# Mutating a minibinder against a LytTR family regulator

The target is a LytTR family transcriptional regulator from Lachnospiraceae, or possibly one domain of it.

Target sequence: MKIKMEIDENLQEEEIIVRCRELSDDVVAMQRRIAEAVHAGMRLTVTRGDLEYFLPLNEILFFETADSVVAVHTATQIYETHLRLYELEKMLPGSFLRVSKSCIMNTGIIRSVRKNITGASEVEFTDSVKKAYVSRSYFKVLTDKLEEKRLKK

Starting minibinder: QRKPSDAEMEEAREYFRRMLREPGGSPRIKKHIARRYIEHQAGGDPEAKRRLEELFAELFREANQ

Backbone model:
Amino acid sequence: MKIKMEIDENLQEEEIIVRCRELSDDVVAMQRRIAEAVHAGMRLTVTRGDLEYFLPLNEILFFETADSVVAVHTATQIYETHLRLYELEKMLPGSFLRVSKSCIMNTGIIRSVRKNITGASEVEFTDSVKKAYVSRSYFKVLTDKLEEKRLKK
Amino acid sequence: QRKPSDAEMEEAREYFRRMLREPGGSPRIKKHIARRYIEHQAGGDPEAKRRLEELFAELFREANQ
């Protein structure tokens, strides 16, 4: 496999391109590991009271609209952001998934999902008792995402 | 139609206490979180909802004194 560097001073945004003959399971797994490496140092600016925090993405369990703001949940704290969920969807890596009109979850740290046929299903996260909810219409999207992660190791 | 057991009420009490003690989140955000939890746990049963709301209101008052 070749690794190449191209310099283009006109790029609007840095990019990594994987060129392959086919989308094998090995190529997909490699792309996922590259994405994880790229995102390892990423932080989101959030607030709590009068303070700004630079929160590592891997500490975030989920985002939830609450009143006029978006609450940002870690295992132990609640922060706020002025970004809307649709803006967050564009910025966040693919491990963060929109699961309702009001919620985005970090699917990499979901511990359990309790299916509810008649309503929103309950989700719990690793090392936390916090609960978040996936709507019925998003349930399959979530379970498909979780299945993809399990098969990729 | 469905009443919460003593065990379910104790689980809810612990959940509310942890959430209310947690740093961050305005009172309005914490009330919103509680409302979502109560609606899910009550499953549409008005009596279950009422009992959970009373429990949260009690704990909310304690936390804000």

All structures and effects described here were computed, and none was measured by experiment.

## Variant 1

With Glu11 to Arg, Tyr15 to Met and Arg18 to Gln, the binder was predicted to grip the target less well than the starting design did. All three sit in the binder's first helix. Tyr15 had rested against the target's Lys131, whereas methionine found no lasting partner, and Arg11 brought a positive charge near the target's Arg114. Gln18 kept the contact with the target's Val129 and added a hydrogen bond to the backbone of Ala75, but that apparently did not cover the losses.

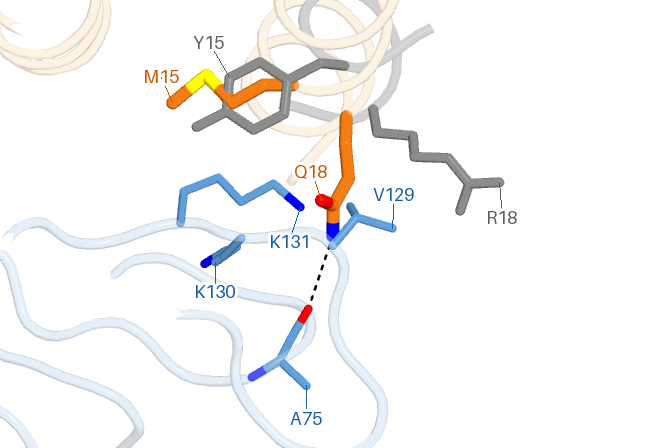
Arg18 to Gln and Tyr15 to Met near the target's Ala75, Val129, Lys130 and Lys131, with old side chains in gray, new ones in orange and target residues in blue. These views use one predicted model apiece and draw its polar contacts as dashes; the description keeps to bonds found in a majority of the models.

## Variant 2

The complex formed with Arg28 to Trp, Ile29 to Lys and Ile33 to Met, all in the binder's second helix, was likely looser than the starting one. The binder settled into a different pose. Trp28 gave up a salt bridge to the target's Asp67 and spread over the patch around Ala66 and Val69, where Ile29 had been. Lys29 moved to the target's Glu64 and Ser102, while Met33 lost the contact with His73. Putting a charge on that largely nonpolar patch may have encouraged the shift.

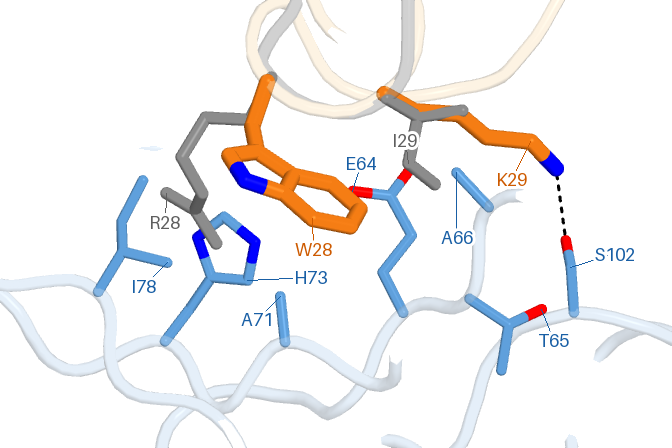
Arg28 to Trp and Ile29 to Lys near the target's Glu64, Ala66, His73, Ile78 and Ser102, with the old binder laid onto the new pose.

## Variant 3

The predicted effect of Ser26 to Arg, Arg36 to Tyr and His40 to Leu was strongly unfavorable for binding. The binder could not be placed reliably, leaving only the old contacts to reason from. Ser26, in the loop between the first two helices, had hardly reached the target. In the second helix, Arg36 had formed a salt bridge with the target's Glu64, and His40 had hydrogen-bonded to the backbone of Ala120. Neither replacement could reproduce those interactions.

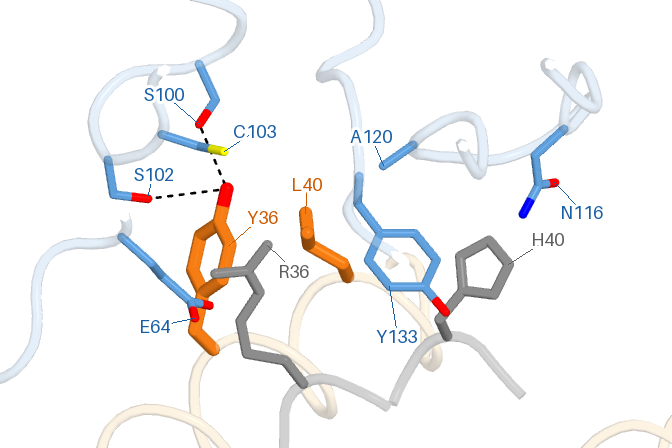
Arg36 to Tyr and His40 to Leu near the target's Glu64, Ser102, Ala120 and Tyr133.

## Variant 4

Met19 to Ile, Arg21 to Ala and Arg28 to Ala were together likely a wash. Positions 19 and 21, in the first helix, had no consistent target contact before or after. Ala28 lost the salt bridge to the target's Asp67, while the binder's Arg36 picked up a contact with Tyr133. The bridge therefore looked dispensable, perhaps because water competes well for surface charges. The starting design remained the best design so far.

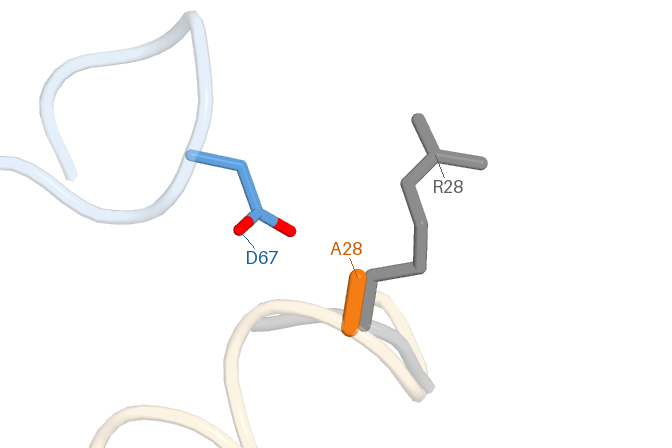
Arg28 to Ala beside the target's Asp67.

## Variant 5

Applied to the starting design, Tyr15 to Glu and Ile29 to Phe were predicted to disfavor binding heavily. No dependable pose emerged. Glutamate might have paired with the target's Lys131, but it lacks tyrosine's broad surface for lying along a lysine chain. Phenylalanine may also have been too bulky for Ile29's place against the target's Ala66, Val69 and Glu80.

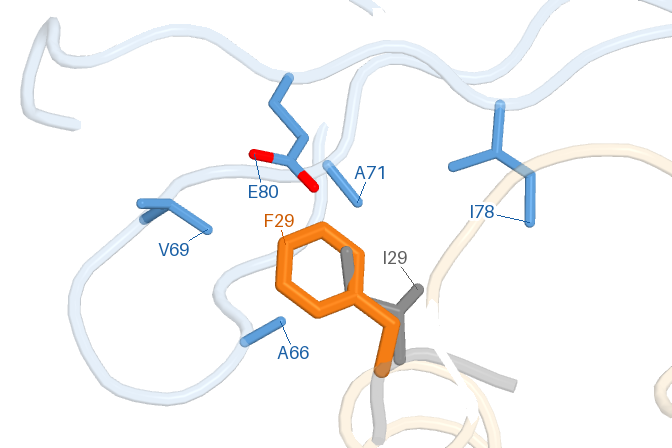
Ile29 to Phe among the target's Ala66, Val69, Ala71, Ile78 and Glu80.

## Variant 6

With Tyr15 to Phe, Glu22 to Gly and Ile29 to Gln, the binder was expected to grip far less well. Its position on the target became uncertain. Phe15 removed only a hydroxyl, but Gln29 put a polar group where a hydrophobic one had fitted. Gly22 erased a loop side chain that had formed a salt bridge with the target's Lys130 and a hydrogen bond to the backbone of Gln77.

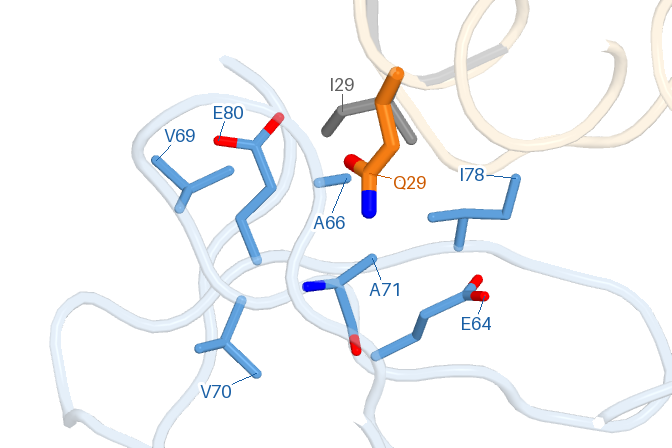
Ile29 to Gln near the target's Ala66, Val69, Ala71 and Glu80, with the variant laid onto the earlier design's pose.

## Variant 7

The complex formed with Asp6 to Pro, Arg18 to Ala and Glu22 to Met was likely tighter than the starting one. Met22 traded glutamate's polar bonds for packing against the target's Thr76, Gln77 and Lys130, and the binder's Met19 now met Lys130 too. Lysine has a long hydrocarbon stem, which can suit a flexible, greasy neighbor. Ala18 largely let go of the target's Val129, and position 6, early in the first helix, stayed off the interface. No single mutation could be credited, and all three were carried forward.

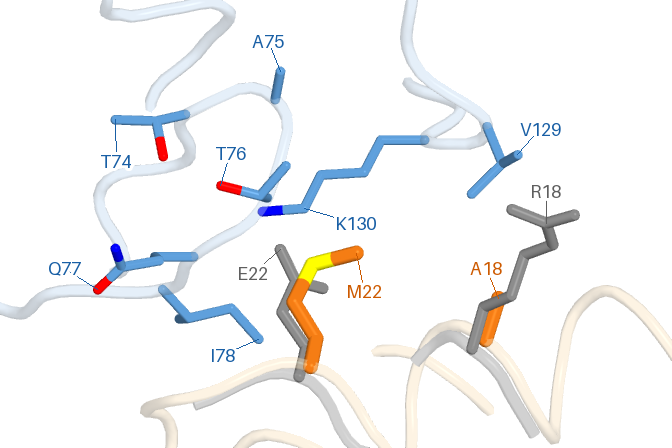
Glu22 to Met and Arg18 to Ala near the target's Thr76, Gln77, Val129 and Lys130.

## Variant 8

For Glu11 to Ala, Gly24 to Leu and Arg36 to Trp, the computed effect on binding was very unfavorable relative to variant 7. There was no trustworthy pose. Glu11 and the loop residue Gly24 had only grazed the target, although replacing glycine can strain a turn. Arg36 had paired with the target's Glu64, lain against Tyr133 and hydrogen-bonded to the backbone of Lys131, a combination that an uncharged, rigid ring would struggle to match.

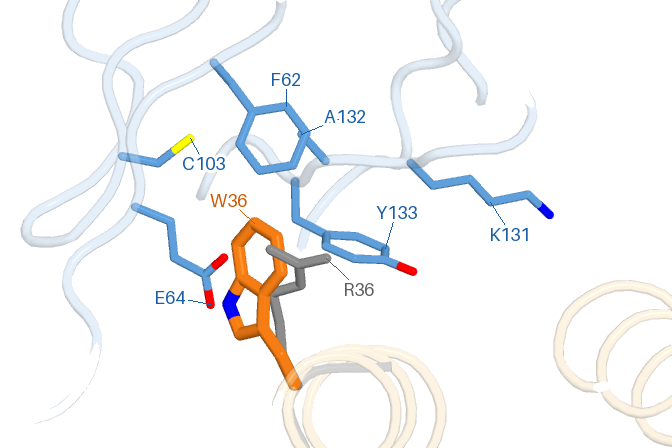
Arg36 to Trp near the target's Glu64, Lys131 and Tyr133.

## Variant 9

Met22 to Leu, Arg28 to Phe and Lys30 to Pro were likely a major setback. The modelling gave no convincing placement. Lys30 had scarcely contacted the target, but proline lacks the backbone hydrogen that a helix uses and could have distorted the second helix. Phe28 also removed the charge facing the target's Asp67, and branched Leu22 may have fitted less well against Thr76 and Lys130.

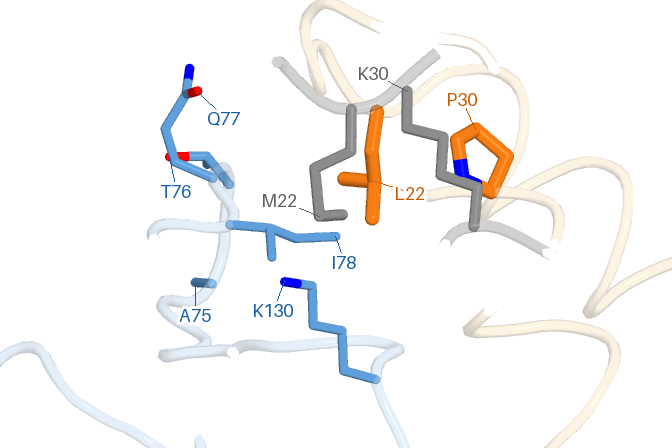
Met22 to Leu and Lys30 to Pro near the target's Thr76, Gln77, Ile78 and Lys130.

## Variant 10

Applied to the best design so far, Glu11 to Val, Tyr15 to Met and Pro23 to Ser were predicted to disfavor binding strongly. The pose was unresolved. Pro23 had leaned on the target's Gln77 and formed a backbone-to-backbone hydrogen bond with Ile78. Serine could keep that bond, but would leave the loop floppier. Met15 also took away the ring that had rested on the target's Lys131.

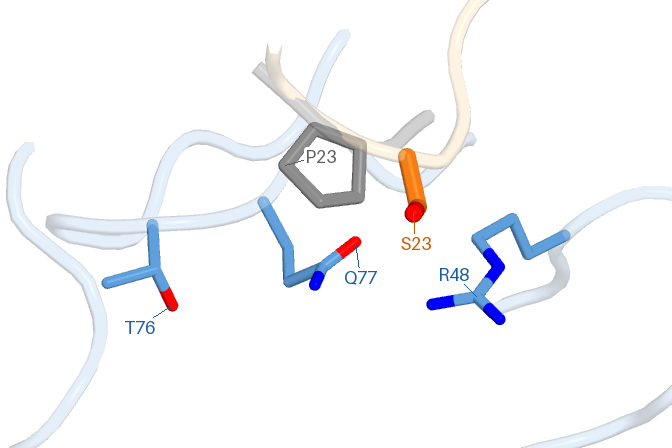
Pro23 to Ser near the target's Arg48, Thr76 and Gln77.

## Variant 11

With Met22 to Phe, Ser26 to Val and Gln41 to Phe, the modelled binder gripped less well than variant 7. Phe22 still touched the target's Thr76 and Lys130 but exchanged Gln77 for Val129. Val26, like serine, only brushed the target's Glu80. In the second helix, Phe41 lost glutamine's hydrogen bond to the target's Glu122 and gained nothing, and the salt bridge from the binder's Arg28 also disappeared. The extra hydrophobic bulk seemingly found little to cover.

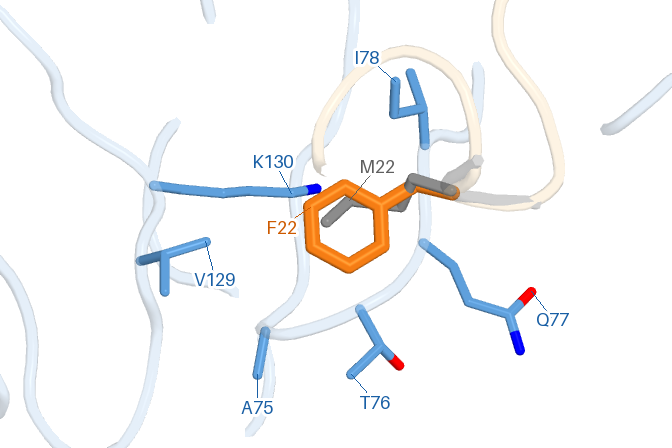
Met22 to Phe near the target's Thr76, Gln77, Val129 and Lys130.

## Variant 12

The complex bearing Pro23 to Leu, Tyr37 to Val and Gln41 to Lys was likely much looser than that of the best design so far. Leu23 kept the backbone bond to the target's Ile78 but lost the packing on Gln77. Val37, in the second helix, no longer reached the target's Lys131, and the binder's Tyr15 slid from Lys131 to Lys130. Lys41 did form a salt bridge with the target's Glu122, but this seemed a poor exchange for both tyrosine contacts on Lys131.

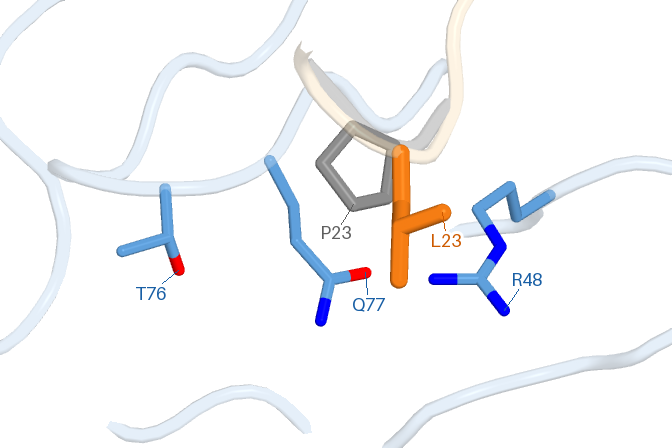
Pro23 to Leu near the target's Arg48, Thr76 and Gln77.

## Variant 13

The predicted effect of His40 to Phe and Arg51 to Ala was favorable for binding. Histidine had contacted the target's Ala120, Glu122 and Tyr133. Phe40 reached those as well as Arg114, Lys115, Asn116 and Ser121, and its backbone hydrogen-bonded to Asn116. The larger, nonpolar ring probably filled this site better, since even polar residues offer carbon surfaces to pack against. Position 51, in the third helix, made no stable contact either way, so Phe40 was the likelier cause, though it was not tested alone. Both mutations were kept.

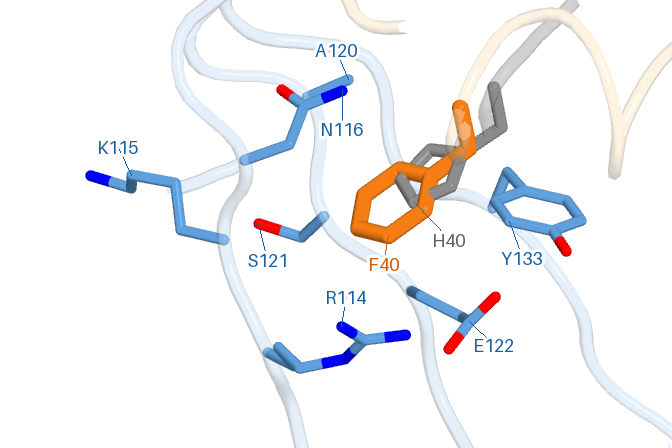
His40 to Phe among the target's Arg114, Lys115, Asn116, Ala120, Ser121, Glu122 and Tyr133.

## Variant 14

Met22 to Ala and Phe40 to Asn were likely a large setback from variant 13. Ala22 held on to only the target's Ile78, and Asn40 to only Tyr133. The binder's Tyr15 and Met19 lost their lysine partners, while its Glu11 came close to the like charges of the target's Glu122 and Glu124. Shrinking both side chains appeared to loosen the surrounding interface as well.

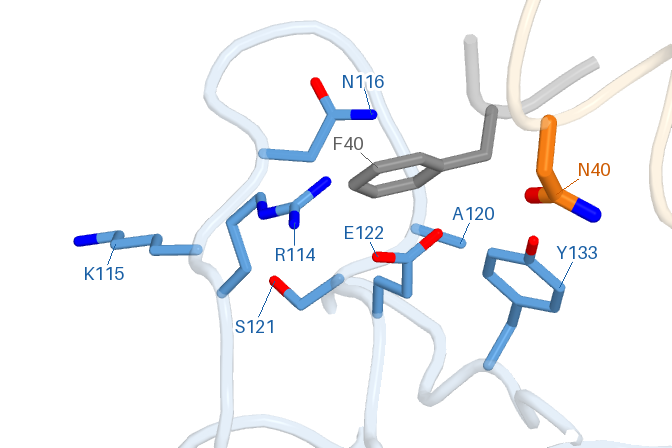
Phe40 to Asn near the target's Arg114, Asn116, Ala120, Glu122 and Tyr133.

## Variant 15

Applied to the best design so far, Gly24 to Leu and Arg36 to His were computed to disfavor binding sharply. No credible pose was found. Histidine is shorter than arginine and mostly uncharged, so it was unlikely to preserve the salt bridge to the target's Glu64 along with the contacts to Ser102 and Tyr133. As in variant 8, though, strain from Leu24 in the loop could have been responsible.

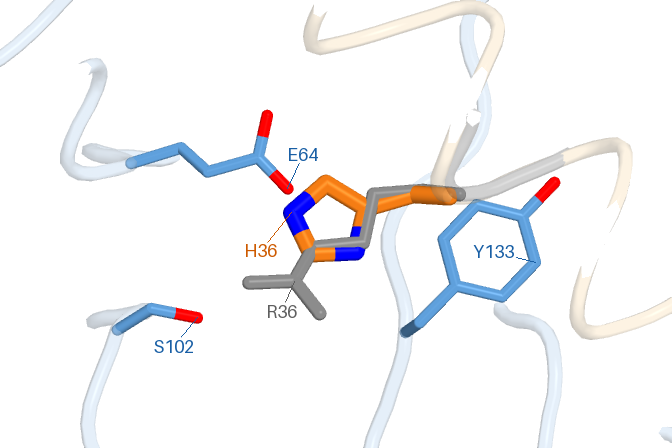
Arg36 to His near the target's Glu64, Ser102 and Tyr133.

## Variant 16

With Lys3 to Glu, Arg21 to Ala and Gly43 to Pro, the binder was predicted to grip better than variant 13. In the loop after the second helix, Gly43 had only skimmed the target, whereas Pro43 nestled against its Ile117 and Thr118. Proline plausibly added nonpolar surface while stiffening the turn, and the binder's Met22 lost Gln77 without cancelling the overall gain. Positions 3 and 21 stayed off the interface, although both mutations made the binder less positive and may have contributed. All three were carried forward.

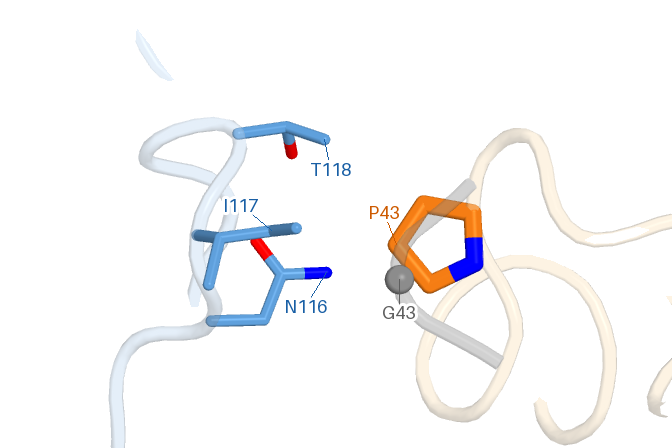
Gly43 to Pro beside the target's Asn116, Ile117 and Thr118.

## Variant 17

The complex with Tyr37 to Arg and Glu39 to Gln was likely far looser than that of variant 16. The binder had no well-defined placement. Glu39, in the second helix, had made only glancing contact with the target's Asn116. Arg37 was the more obvious suspect, because it replaced a ring lying against the target's Lys131 with a charge that would repel it.

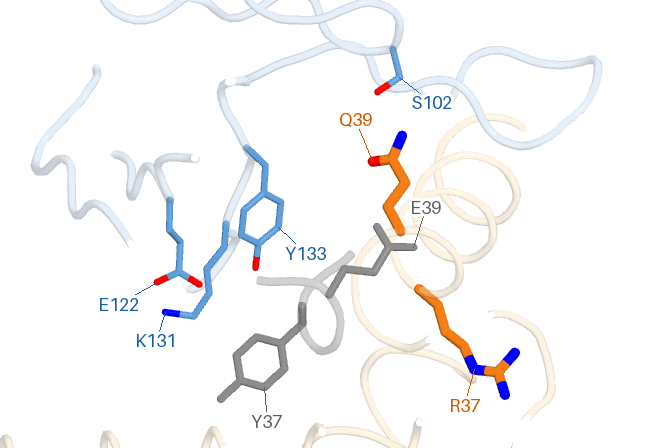
Tyr37 to Arg and Glu39 to Gln near the target's Ser102, Glu122, Lys131 and Tyr133, with the variant laid onto the earlier design's pose.

## Variant 18

The expected effect of Ser26 to Thr, Phe40 to Leu and Pro43 to Ser was highly unfavorable for binding. The pose could not be pinned down. Thr26 was a modest change at the edge of the interface. Leucine, though hydrophobic, lacks the flat ring that had spanned the target's Arg114 to Tyr133 site, and serine offers little to Ile117 and Thr118. Either loss may have mattered.

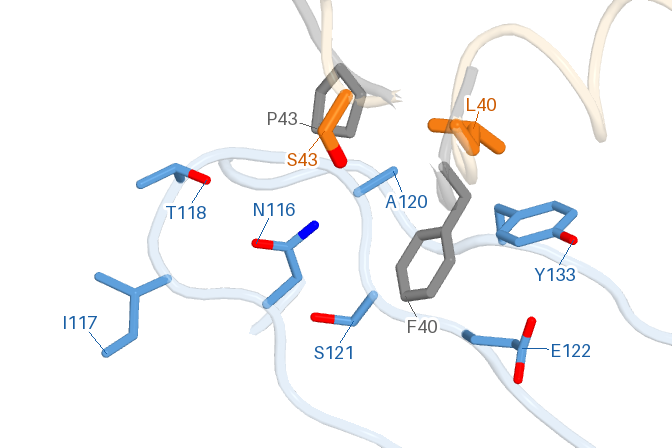
Phe40 to Leu and Pro43 to Ser near the target's Asn116, Ile117, Thr118, Glu122 and Tyr133.

## The best design and what this target wants

Variant 16 was the best overall, with a confidently modelled interface and predicted binding far better than at the start. It carried Lys3 to Glu, Asp6 to Pro, Arg18 to Ala, Arg21 to Ala, Glu22 to Met, His40 to Phe, Gly43 to Pro and Arg51 to Ala.

Final sequence: QREPSPAEMEEAREYFRAMLAMPGGSPRIKKHIARRYIEFQAPGDPEAKRALEELFAELFREANQ

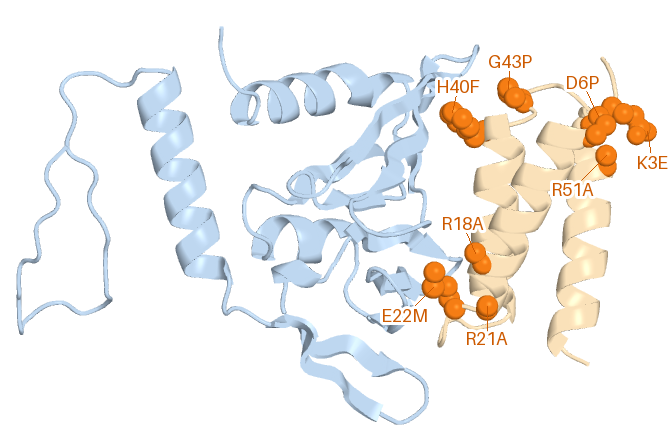
The whole final complex, with the target in pale blue, the binder in pale orange and the side chains that differ from the start as orange spheres.

Because mutations always came in groups, the preferences at individual positions are inferences. Along the binder's second helix, the predictions favor compact hydrophobic side chains at 29 and 33, against the target's Ala66, Val69, Ala71 and His73. They favor a long, positive arginine at 36 for the target's Glu64, and an aromatic phenylalanine at 40 between Arg114, Asn116, Glu122 and Tyr133. Just beyond, proline at 43 suits the target's Ile117 and Thr118.

The predictions also favor packing against the target's lysines, with tyrosines at 15 and 37 on Lys131 and methionines at 19 and 22 on Lys130. Proline at 23 holds the loop against the target's Gln77 and Ile78, and glycine at 24 is probably best left alone. The binder's Arg18, Arg21 and Arg28 appear less important.

The changes to avoid, on these predictions, are polar or bulky residues at 29, rings in place of Arg36, smaller side chains at 22 or 40, loss of either tyrosine, and positive charges facing the target's Arg114 or Lys131.